The starting design is an 89-residue helical minibinder set against a DUF1488 family protein from Paraburkholderia.

Target sequence: MQSEIESDVAITADRQAVNFTVKVRGRPVYCSVTRQALEEWFWLPKQASDEKLLKAFFDGVNRISAVATRKSLRTGTGESRLVLEKRDFEIGI

Starting binder: LREIRRILREALRAVAKMEGADDAGARYYLREIRRYLEEAVRLIEREGRGLVSEDLYEAIEHYARDILNYADDPEARRKTARNLRRIFG

Co-folded model of the target and the binder:
Amino acid sequence: MQSEIESDVAITADRQAVNFTVKVRGRPVYCSVTRQALEEWFWLPKQASDEKLLKAFFDGVNRISAVATRKSLRTGTGESRLVLEKRDFEIGI
Amino acid sequence: LREIRRILREALRAVAKMEGADDAGARYYLREIRRYLEEAVRLIEREGRGLVSEDLYEAIEHYARDILNYADDPEARRKTARNLRRIFG
Repeated sequence: MQSEIESDVAITADRQAVNFTVKVRGRPVYCSVTRQALEEWFWLPKQASDEKLLKAFFDGVNRISAVATRKSLRTGTGESRLVLEKRDFEIGI
Repeated sequence: LREIRRILREALRAVAKMEGADDAGARYYLREIRRYLEEAVRLIEREGRGLVSEDLYEAIEHYARDILNYADDPEARRKTARNLRRIFG
């Protein structure tokens, strides 16, 4: 499945997160993933440039989208942006 | 699911060997890890994506695709080892 979120991806003004959108049950869910989560679970170096931040995001976008979708379904709908933090990437088999 | 668990255990055994190796040996074991992850992806795709959670599938697929891109950076190798244990362990 191709990601359809590439055109609205943006680094936040404080540079501590990447904003994106996933479609869940046919509706947009507005999300962000923290820089700390990307540093913890993806190959983002500390103090990385904006270019490396976006690269880490896009390299992992399928997993990030899967985690966002699962968190969205678990927590229900809301009007605030859904934030993916490093703890959201913990999984067990 | 039993066969997926077996494949992931073999991948984790290769992680331990990678941590004990010099740079050339580490690259060898990273290729072995990738091979196990690719086998897992094929099995999941053949038997149905519902065999595991979507998050686990996407994690396996992401590492299979990109694990060698960071093979020459010792810090990246340490992060890979730690995270694979947390995801698959």

All the structures here are predictions, and every effect on binding is computed from their interfaces rather than measured.

The binder sits mainly on helices 3 and 4. Helix 3 runs along the target's D59, N62, R63, A66 and R70, while helix 4 meets the target's E39, E40 and W41. Both gather around W43 in a target loop, and helix 1 reaches the target's last residue, I93. Below, residues belong to the binder unless marked as the target's.

## Variant 1: R86->Y, F88->M

On helix 4, R86 lies against target W41 and forms salt bridges with target E40 and E90, while F88 grazes target I93. With both mutated, computed binding goes down. Y86 keeps the tryptophan contact and hydrogen bonds to the backbone of target I91, and M88 has no steady partner. The lost charge pairing is a likely cost, though neither mutation is tested alone.

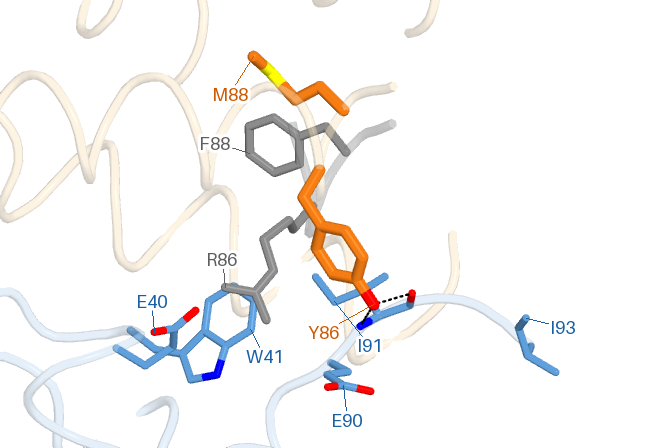
R86->Y and F88->M, with old side chains in gray, new ones in orange, and target E40, W41, E90, I91 and I93 in blue. Dashes in these pictures mark polar contacts in a single prediction; the text goes by what most predictions agree on, which may be fewer bonds.

## Variant 2: Y63->W, N83->I

Y63 on helix 3 rests on target W43. N83 on helix 4 touches target W41 and hydrogen bonds to the backbone of target E40. Computed binding goes down sharply. Each replacement keeps its tryptophan neighbour, but isoleucine cannot make the hydrogen bond. That loss, or the bulk of W63, may be responsible.

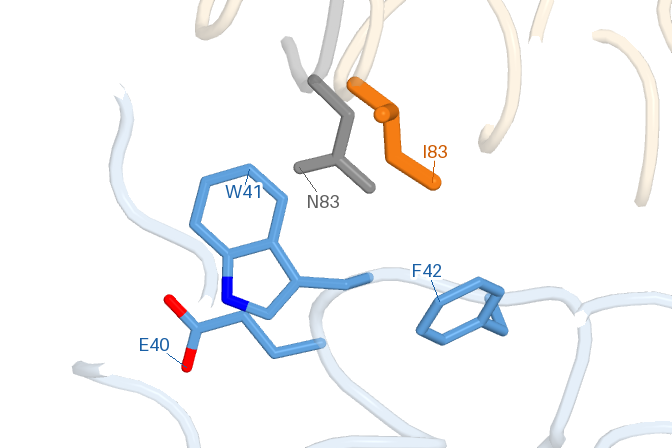
N83->I with target E40, W41 and F42.

## Variant 3: E61->L

E61 on helix 3 only brushes target N62. With leucine there, computed binding goes down. L61 makes no lasting contact, and neighbouring H62 loses its packing and backbone hydrogen bond with target D59, so the effect may be indirect.

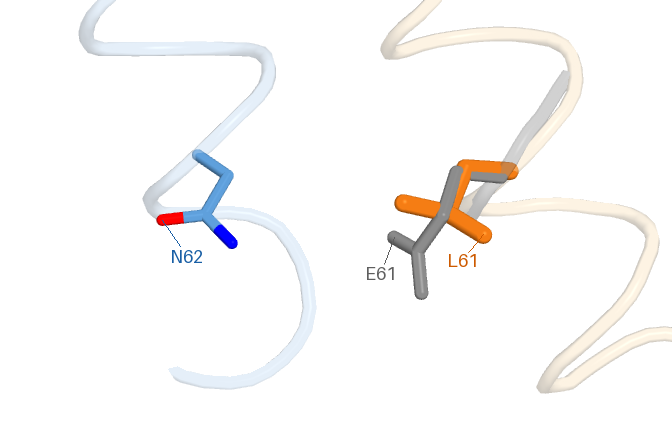
E61->L beside target N62.

## Variant 4: E54->I

E54, early in helix 3, leans on target A66. The mutation leaves computed binding about the same. I54 hardly reaches that alanine, while R82 gains a salt bridge with target E40, perhaps in compensation. The starting design remains the best so far.

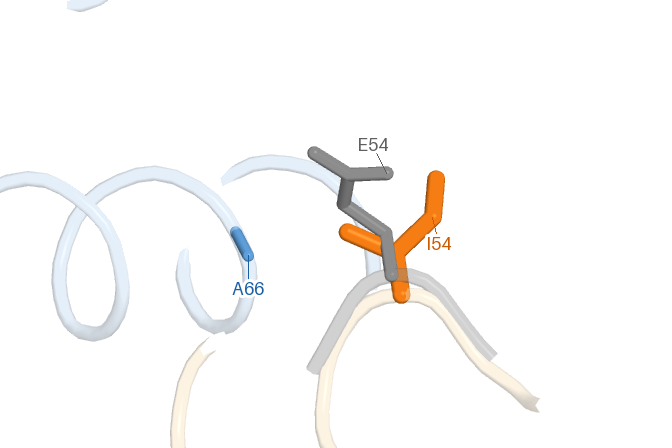
E54->I beside target A66.

## Variant 5: D55->A, E58->Y

On helix 3, D55 contacts target V67 and I91 and pairs with target R70, while E58 lies against target N62 and R63. Computed binding goes up, and both mutations are carried forward.

A55 retains only target I91, Y58 keeps the glutamate's partners, and R82 picks up target E40. Alanine favors a helix and avoids placing a charge beside hydrophobic groups, while tyrosine offers a broad packing surface. Either could outweigh the lost salt bridge.

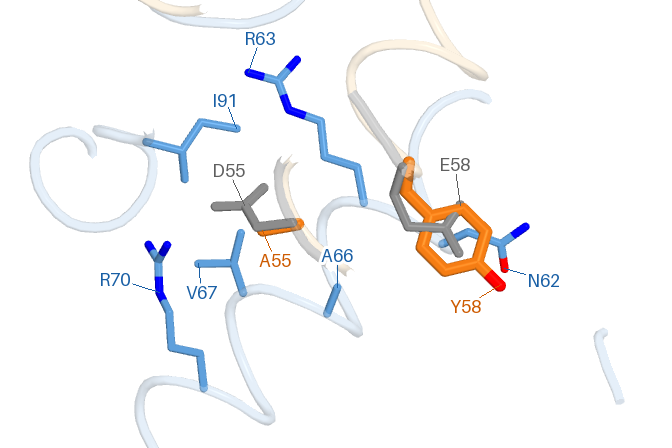
D55->A and E58->Y with target N62, R63, V67, R70 and I91.

## Variant 6: L8->F, R86->F

In the best design so far, L8 on helix 1 touches target I93, and R86 still pairs with target E40 and E90. These mutations send computed binding down a long way. F8 keeps the leucine's contact, and F86 meets target W41 and E90 without any charge pairing. Again, a ring seems a poor substitute for this arginine.

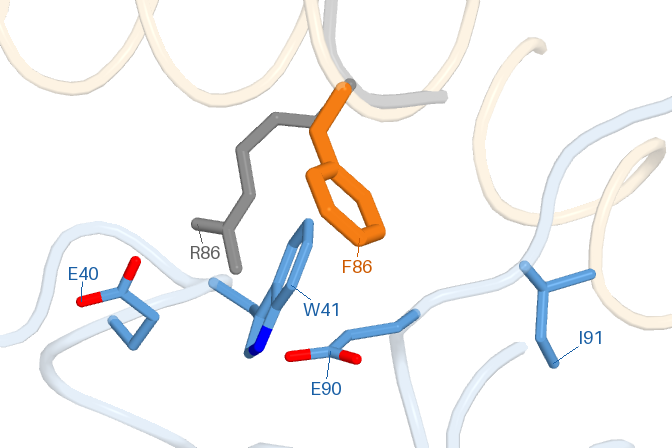
R86->F with target E40, W41, E90 and I91.

## Variant 7: L8->W, A55->I, R86->F

L8 rests on target I93, A55 on target I91, and R86 on target W41 beside the two glutamates. Computed binding goes down steeply. I55 reaches target A66, V67 and R70, but W8 loses its hold on the target and F86 cannot form the salt bridges. Extra packing at 55 apparently fails to offset the losses, if it helps at all.

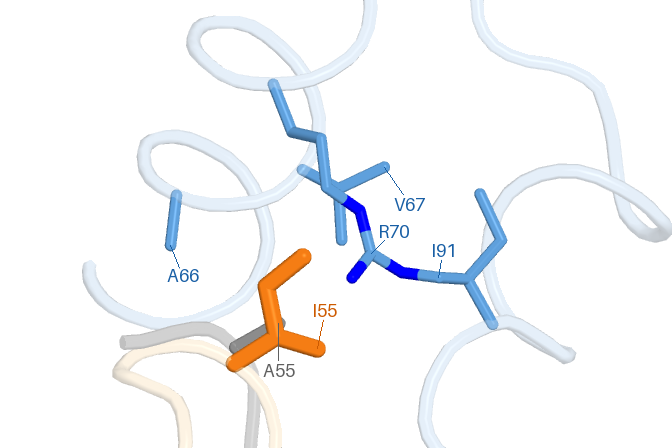
A55->I with target A66, V67, R70 and I91.

## Variant 8: L56->W, K79->R

L56 on helix 3 contacts target I93, and K79 on helix 4 hydrogen bonds to the backbone of target E39. Computed binding is essentially unchanged, so neither mutation is kept. R79 preserves the bond, and W56 spreads across target I91, G92 and I93. V52 gains contact with target I93 as R5 and L8 lose it, which suggests an even trade.

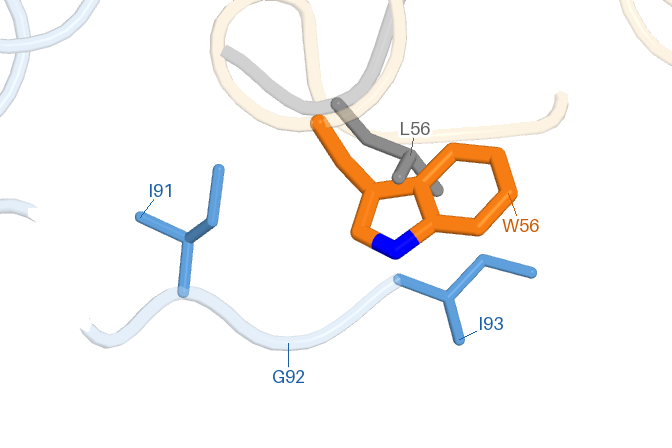
L56->W with target I91, G92 and I93.

## Variant 9: H62->K, A76->I, I87->L

H62 on helix 3 sits against target F42 and D59. On helix 4, A76 skims target W43 and I87 meets target W41. Computed binding goes down heavily. I76 and L87 both pack against their tryptophans, but K62 scarcely engages, and the hydrogen bonds from R65 to target D59 and from T80 to target W43 disappear. These losses plausibly matter, though no single mutation can be blamed.

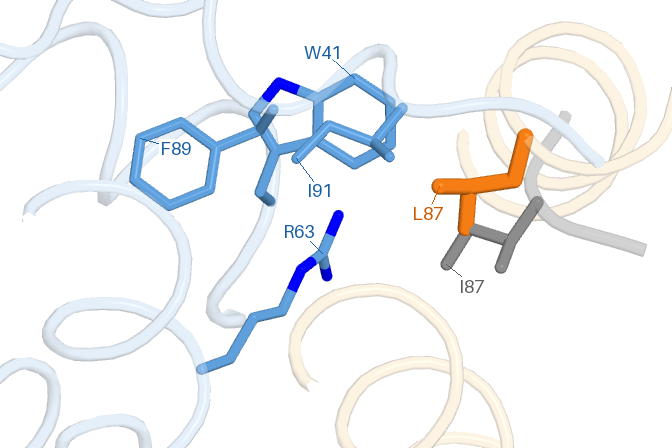
I87->L with target W41, R63, F89 and I91.

## Variant 10: R65->Y

R65 reaches from helix 3 to hydrogen bond with the backbone of target D59. Tyrosine takes computed binding down. Y65 finds no stable partner, and H62 also loses its packing against target D59. The rigid ring probably gives up the arginine's contact without supplying a replacement.

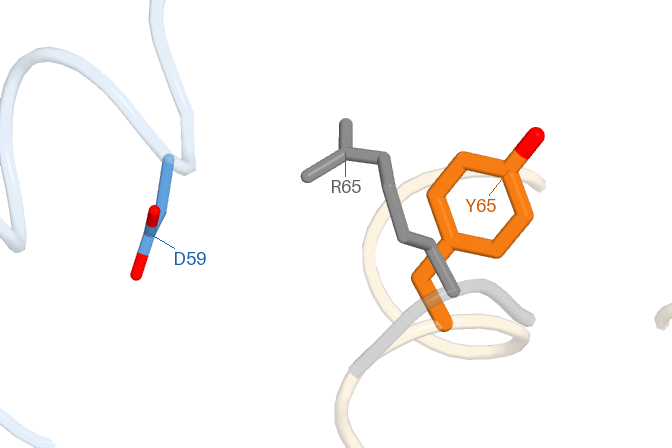
R65->Y beside target D59.

## Variant 11: Y58->F, I67->V, N83->R

Y58 lies on target N62 and R63, I67 on helix 3 just reaches target W43, and N83 bonds to the backbone of target E40. Computed binding goes down drastically, and the binder can no longer be placed reliably, so contacts cannot explain the result. Variant 2 also replaces N83, which hints that its short amide matters.

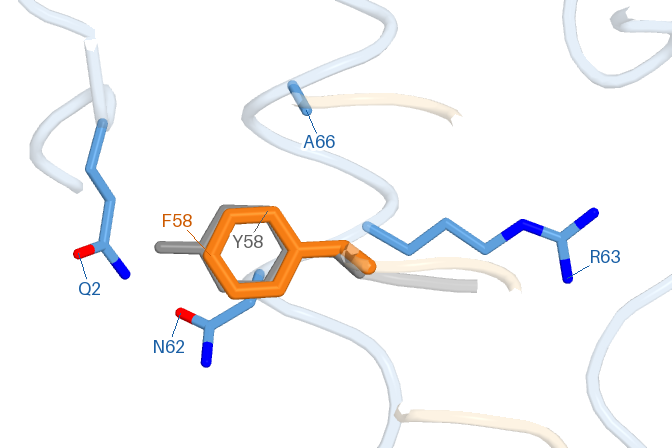
Y58->F with target Q2, N62, R63 and A66.

## Variant 12: V52->F, A55->D, H62->D

V52, in a loop, has no regular target contact. A55 touches target I91, and H62 meets target F42 and D59. Together the mutations bring computed binding down. F52 stays unengaged, D55 recovers its salt bridge with target R70, and D62 makes only glancing contacts. An acid near target D59 may be unfavorable, but undoing the alanine at 55 could also contribute.

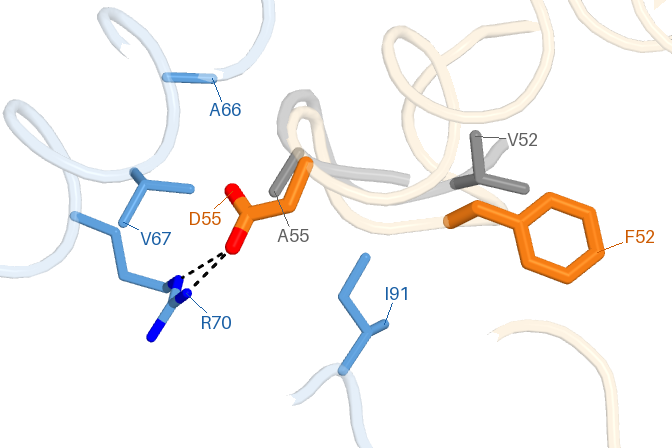
A55->D and V52->F with target A66, V67, R70 and I91.

## Variant 13: L56->F, Y58->E, D66->R

Along helix 3, L56 touches target I93, Y58 covers target N62 and R63, and D66 lies on target W43, close to the like charge of target D59. Computed binding goes up, making this the best design so far.

R66 keeps the tryptophan contact and forms a salt bridge with target D59. Turning repulsion into attraction is the most appealing explanation, although the mutation is not isolated. F56 also adds contact with target G92, and E58 with target A66. The gain comes despite the loss of R65's backbone hydrogen bond, and the return to glutamate suggests that tyrosine at 58 is dispensable.

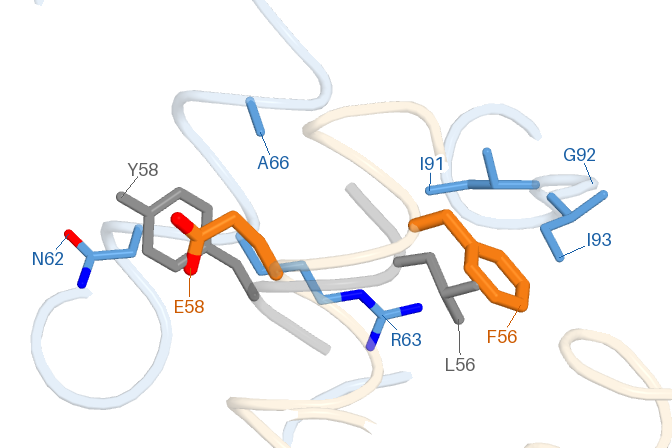
Y58->E and L56->F with target N62, R63, A66, I91, G92 and I93.

## Variant 14: E58->Q, A59->R

E58 now contacts target N62, R63 and A66, and its helix 3 neighbour A59 sits against target R63. Computed binding goes down severely, with no trustworthy placement from which to read contacts. A long, positive side chain at 59 could both crowd and repel target R63, and removing the charge at 58 might compound that.

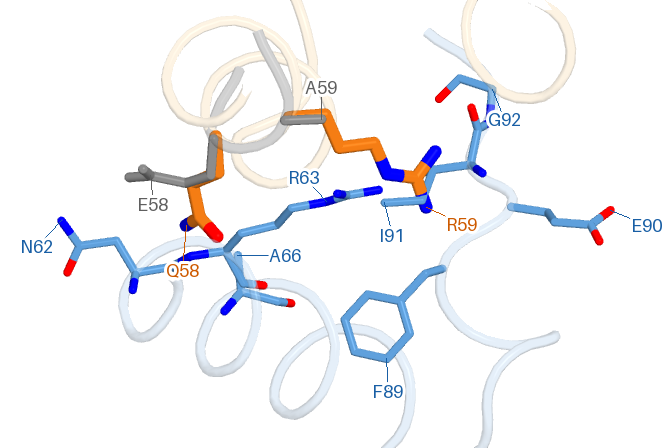
E58->Q and A59->R, laid onto the earlier design's pose, with target N62, R63, A66 and F89 through G92.

## Variant 15: I4->V, I67->L

I4 on helix 1 grazes target I93, and I67 is similarly marginal at target W43. Computed binding holds steady, and the mutations are left behind. Both new side chains remain at the fringe, where conservative swaps probably matter little.

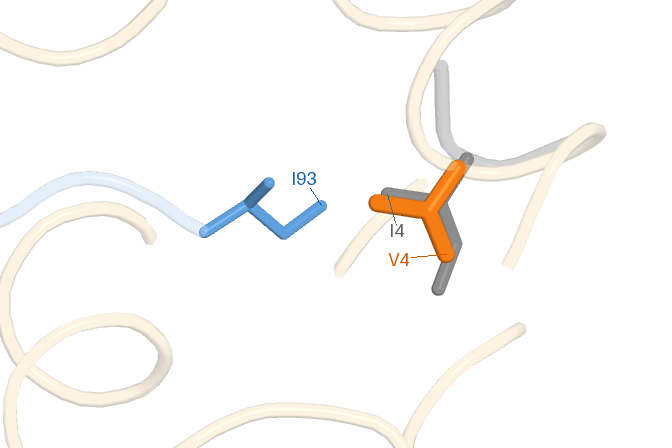
I4->V beside target I93.

## Variant 16: H62->S

In the best design so far, H62 nestles against target F42, W43 and R63. Computed binding goes down with serine. S62 has no consistent target contact, and a new hydrogen bond from R66 to the backbone of target D59 does not make up the difference. Serine is probably too small to fill this site.

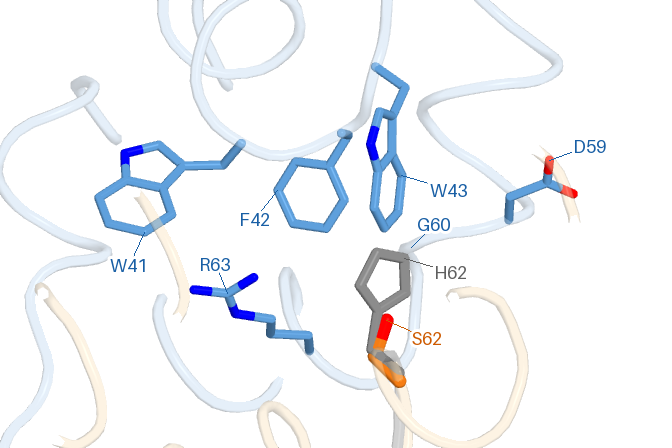
H62->S with target W41, F42, W43, D59, G60 and R63.

## Variant 17: H62->M

The same histidine, against target F42, W43 and R63, becomes methionine. Computed binding goes up, and the mutation is carried forward.

M62 keeps those partners and also reaches target G60. Elsewhere, Y70 gains hydrogen bonds to target K55 and D59, while R86 loses its salt bridge with target E90. A flexible, nonpolar side chain seems to fit this partly aromatic site better than histidine. That reading also suits the poor engagement of small serine and of charged lysine and aspartate, though the last two come with other mutations.

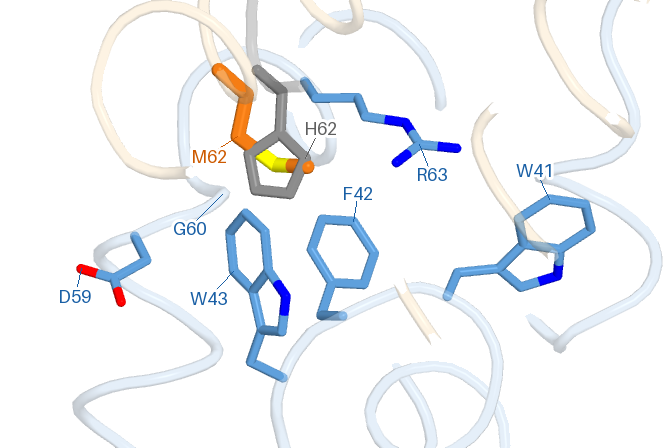
H62->M with target W41, F42, W43, D59, G60 and R63.

## Variant 18: I4->V, I67->M, R78->A

Neither I4 nor R78, on helix 4, has a steady target partner here, and I67 only skims target W43. Computed binding stays about level, so the best design so far stands. M67 does settle against the tryptophan, but added contact at this edge appears to be worth little.

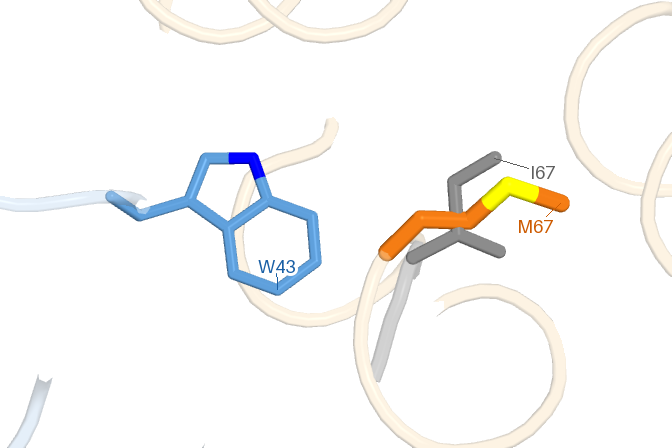
I67->M beside target W43.

## Variant 19: E54->T, T80->I

E54 rests on target A66, and T80 on helix 4 hydrogen bonds to target W43. Computed binding goes down sharply. T54 hardly reaches the alanine, I80 touches the tryptophan without bonding to it, and K79 loses a hydrogen bond to the backbone of target F42. Salt bridges gained by R82 and R86 do not rescue the variant. Since position 54 tolerates isoleucine in variant 4, the missing T80 hydroxyl is the likelier cause.

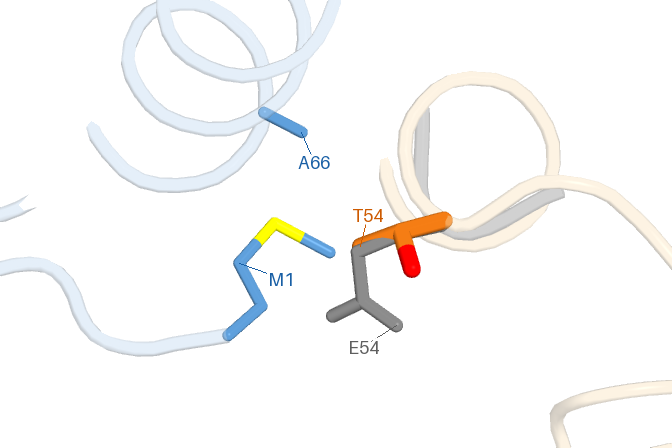
E54->T with target M1 and A66.

## The final design

The best design overall is variant 17: LREIRRILREALRAVAKMEGADDAGARYYLREIRRYLEEAVRLIEREGRGLVSEAFYEAIEMYARRILNYADDPEARRKTARNLRRIFG

It differs from the start by D55->A, L56->F, H62->M and D66->R, all on helix 3, with position 58 back at glutamate. Its computed binding is far above that of the starting design, and its interface is predicted with confidence.

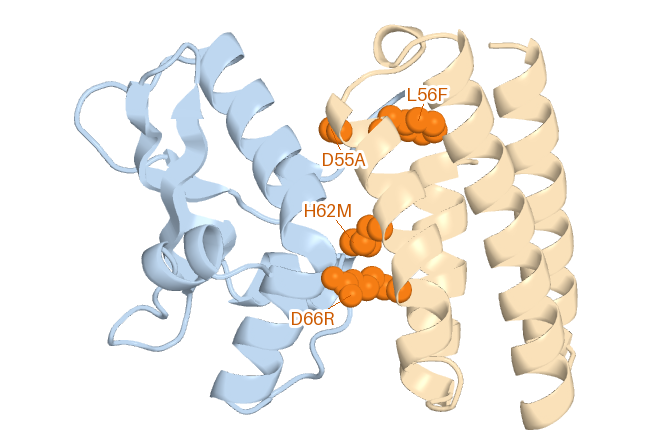
The final complex, with the target in pale blue, the binder in pale orange, and side chains that differ from the start as orange spheres.

## What this target wants

The predictions favor a binder built around the target's W41, F42 and W43 and its nearby helix from D59 to A66. On helix 3, they favor a flexible, nonpolar side chain at 62, where methionine is the only improvement traced to a single mutation. They also appear to favor a positive charge at 66, facing target D59, with Y63 and Y70 packed against target W43. Alanine at 55 and phenylalanine at 56 suit the target's hydrophobic tail at I91 and I93, though each arrives alongside other changes.

On helix 4, the predictions favor keeping the polar contacts: the T80 hydroxyl at target W43, the N83 amide at the backbone of target E40, a basic residue at 79 for the backbone of target E39, and arginine at 86 paired with target E40.

They argue against aromatic rings at 86, small or charged residues at 62, and probably a bulky positive residue at 59 facing target R63. Leucine at 61 and tyrosine at 65 also lower computed binding where tried. The swaps at 4 and 67 offer no predicted gain, and at this target a hydrophobic contact is often a poor exchange for a well-placed hydrogen bond.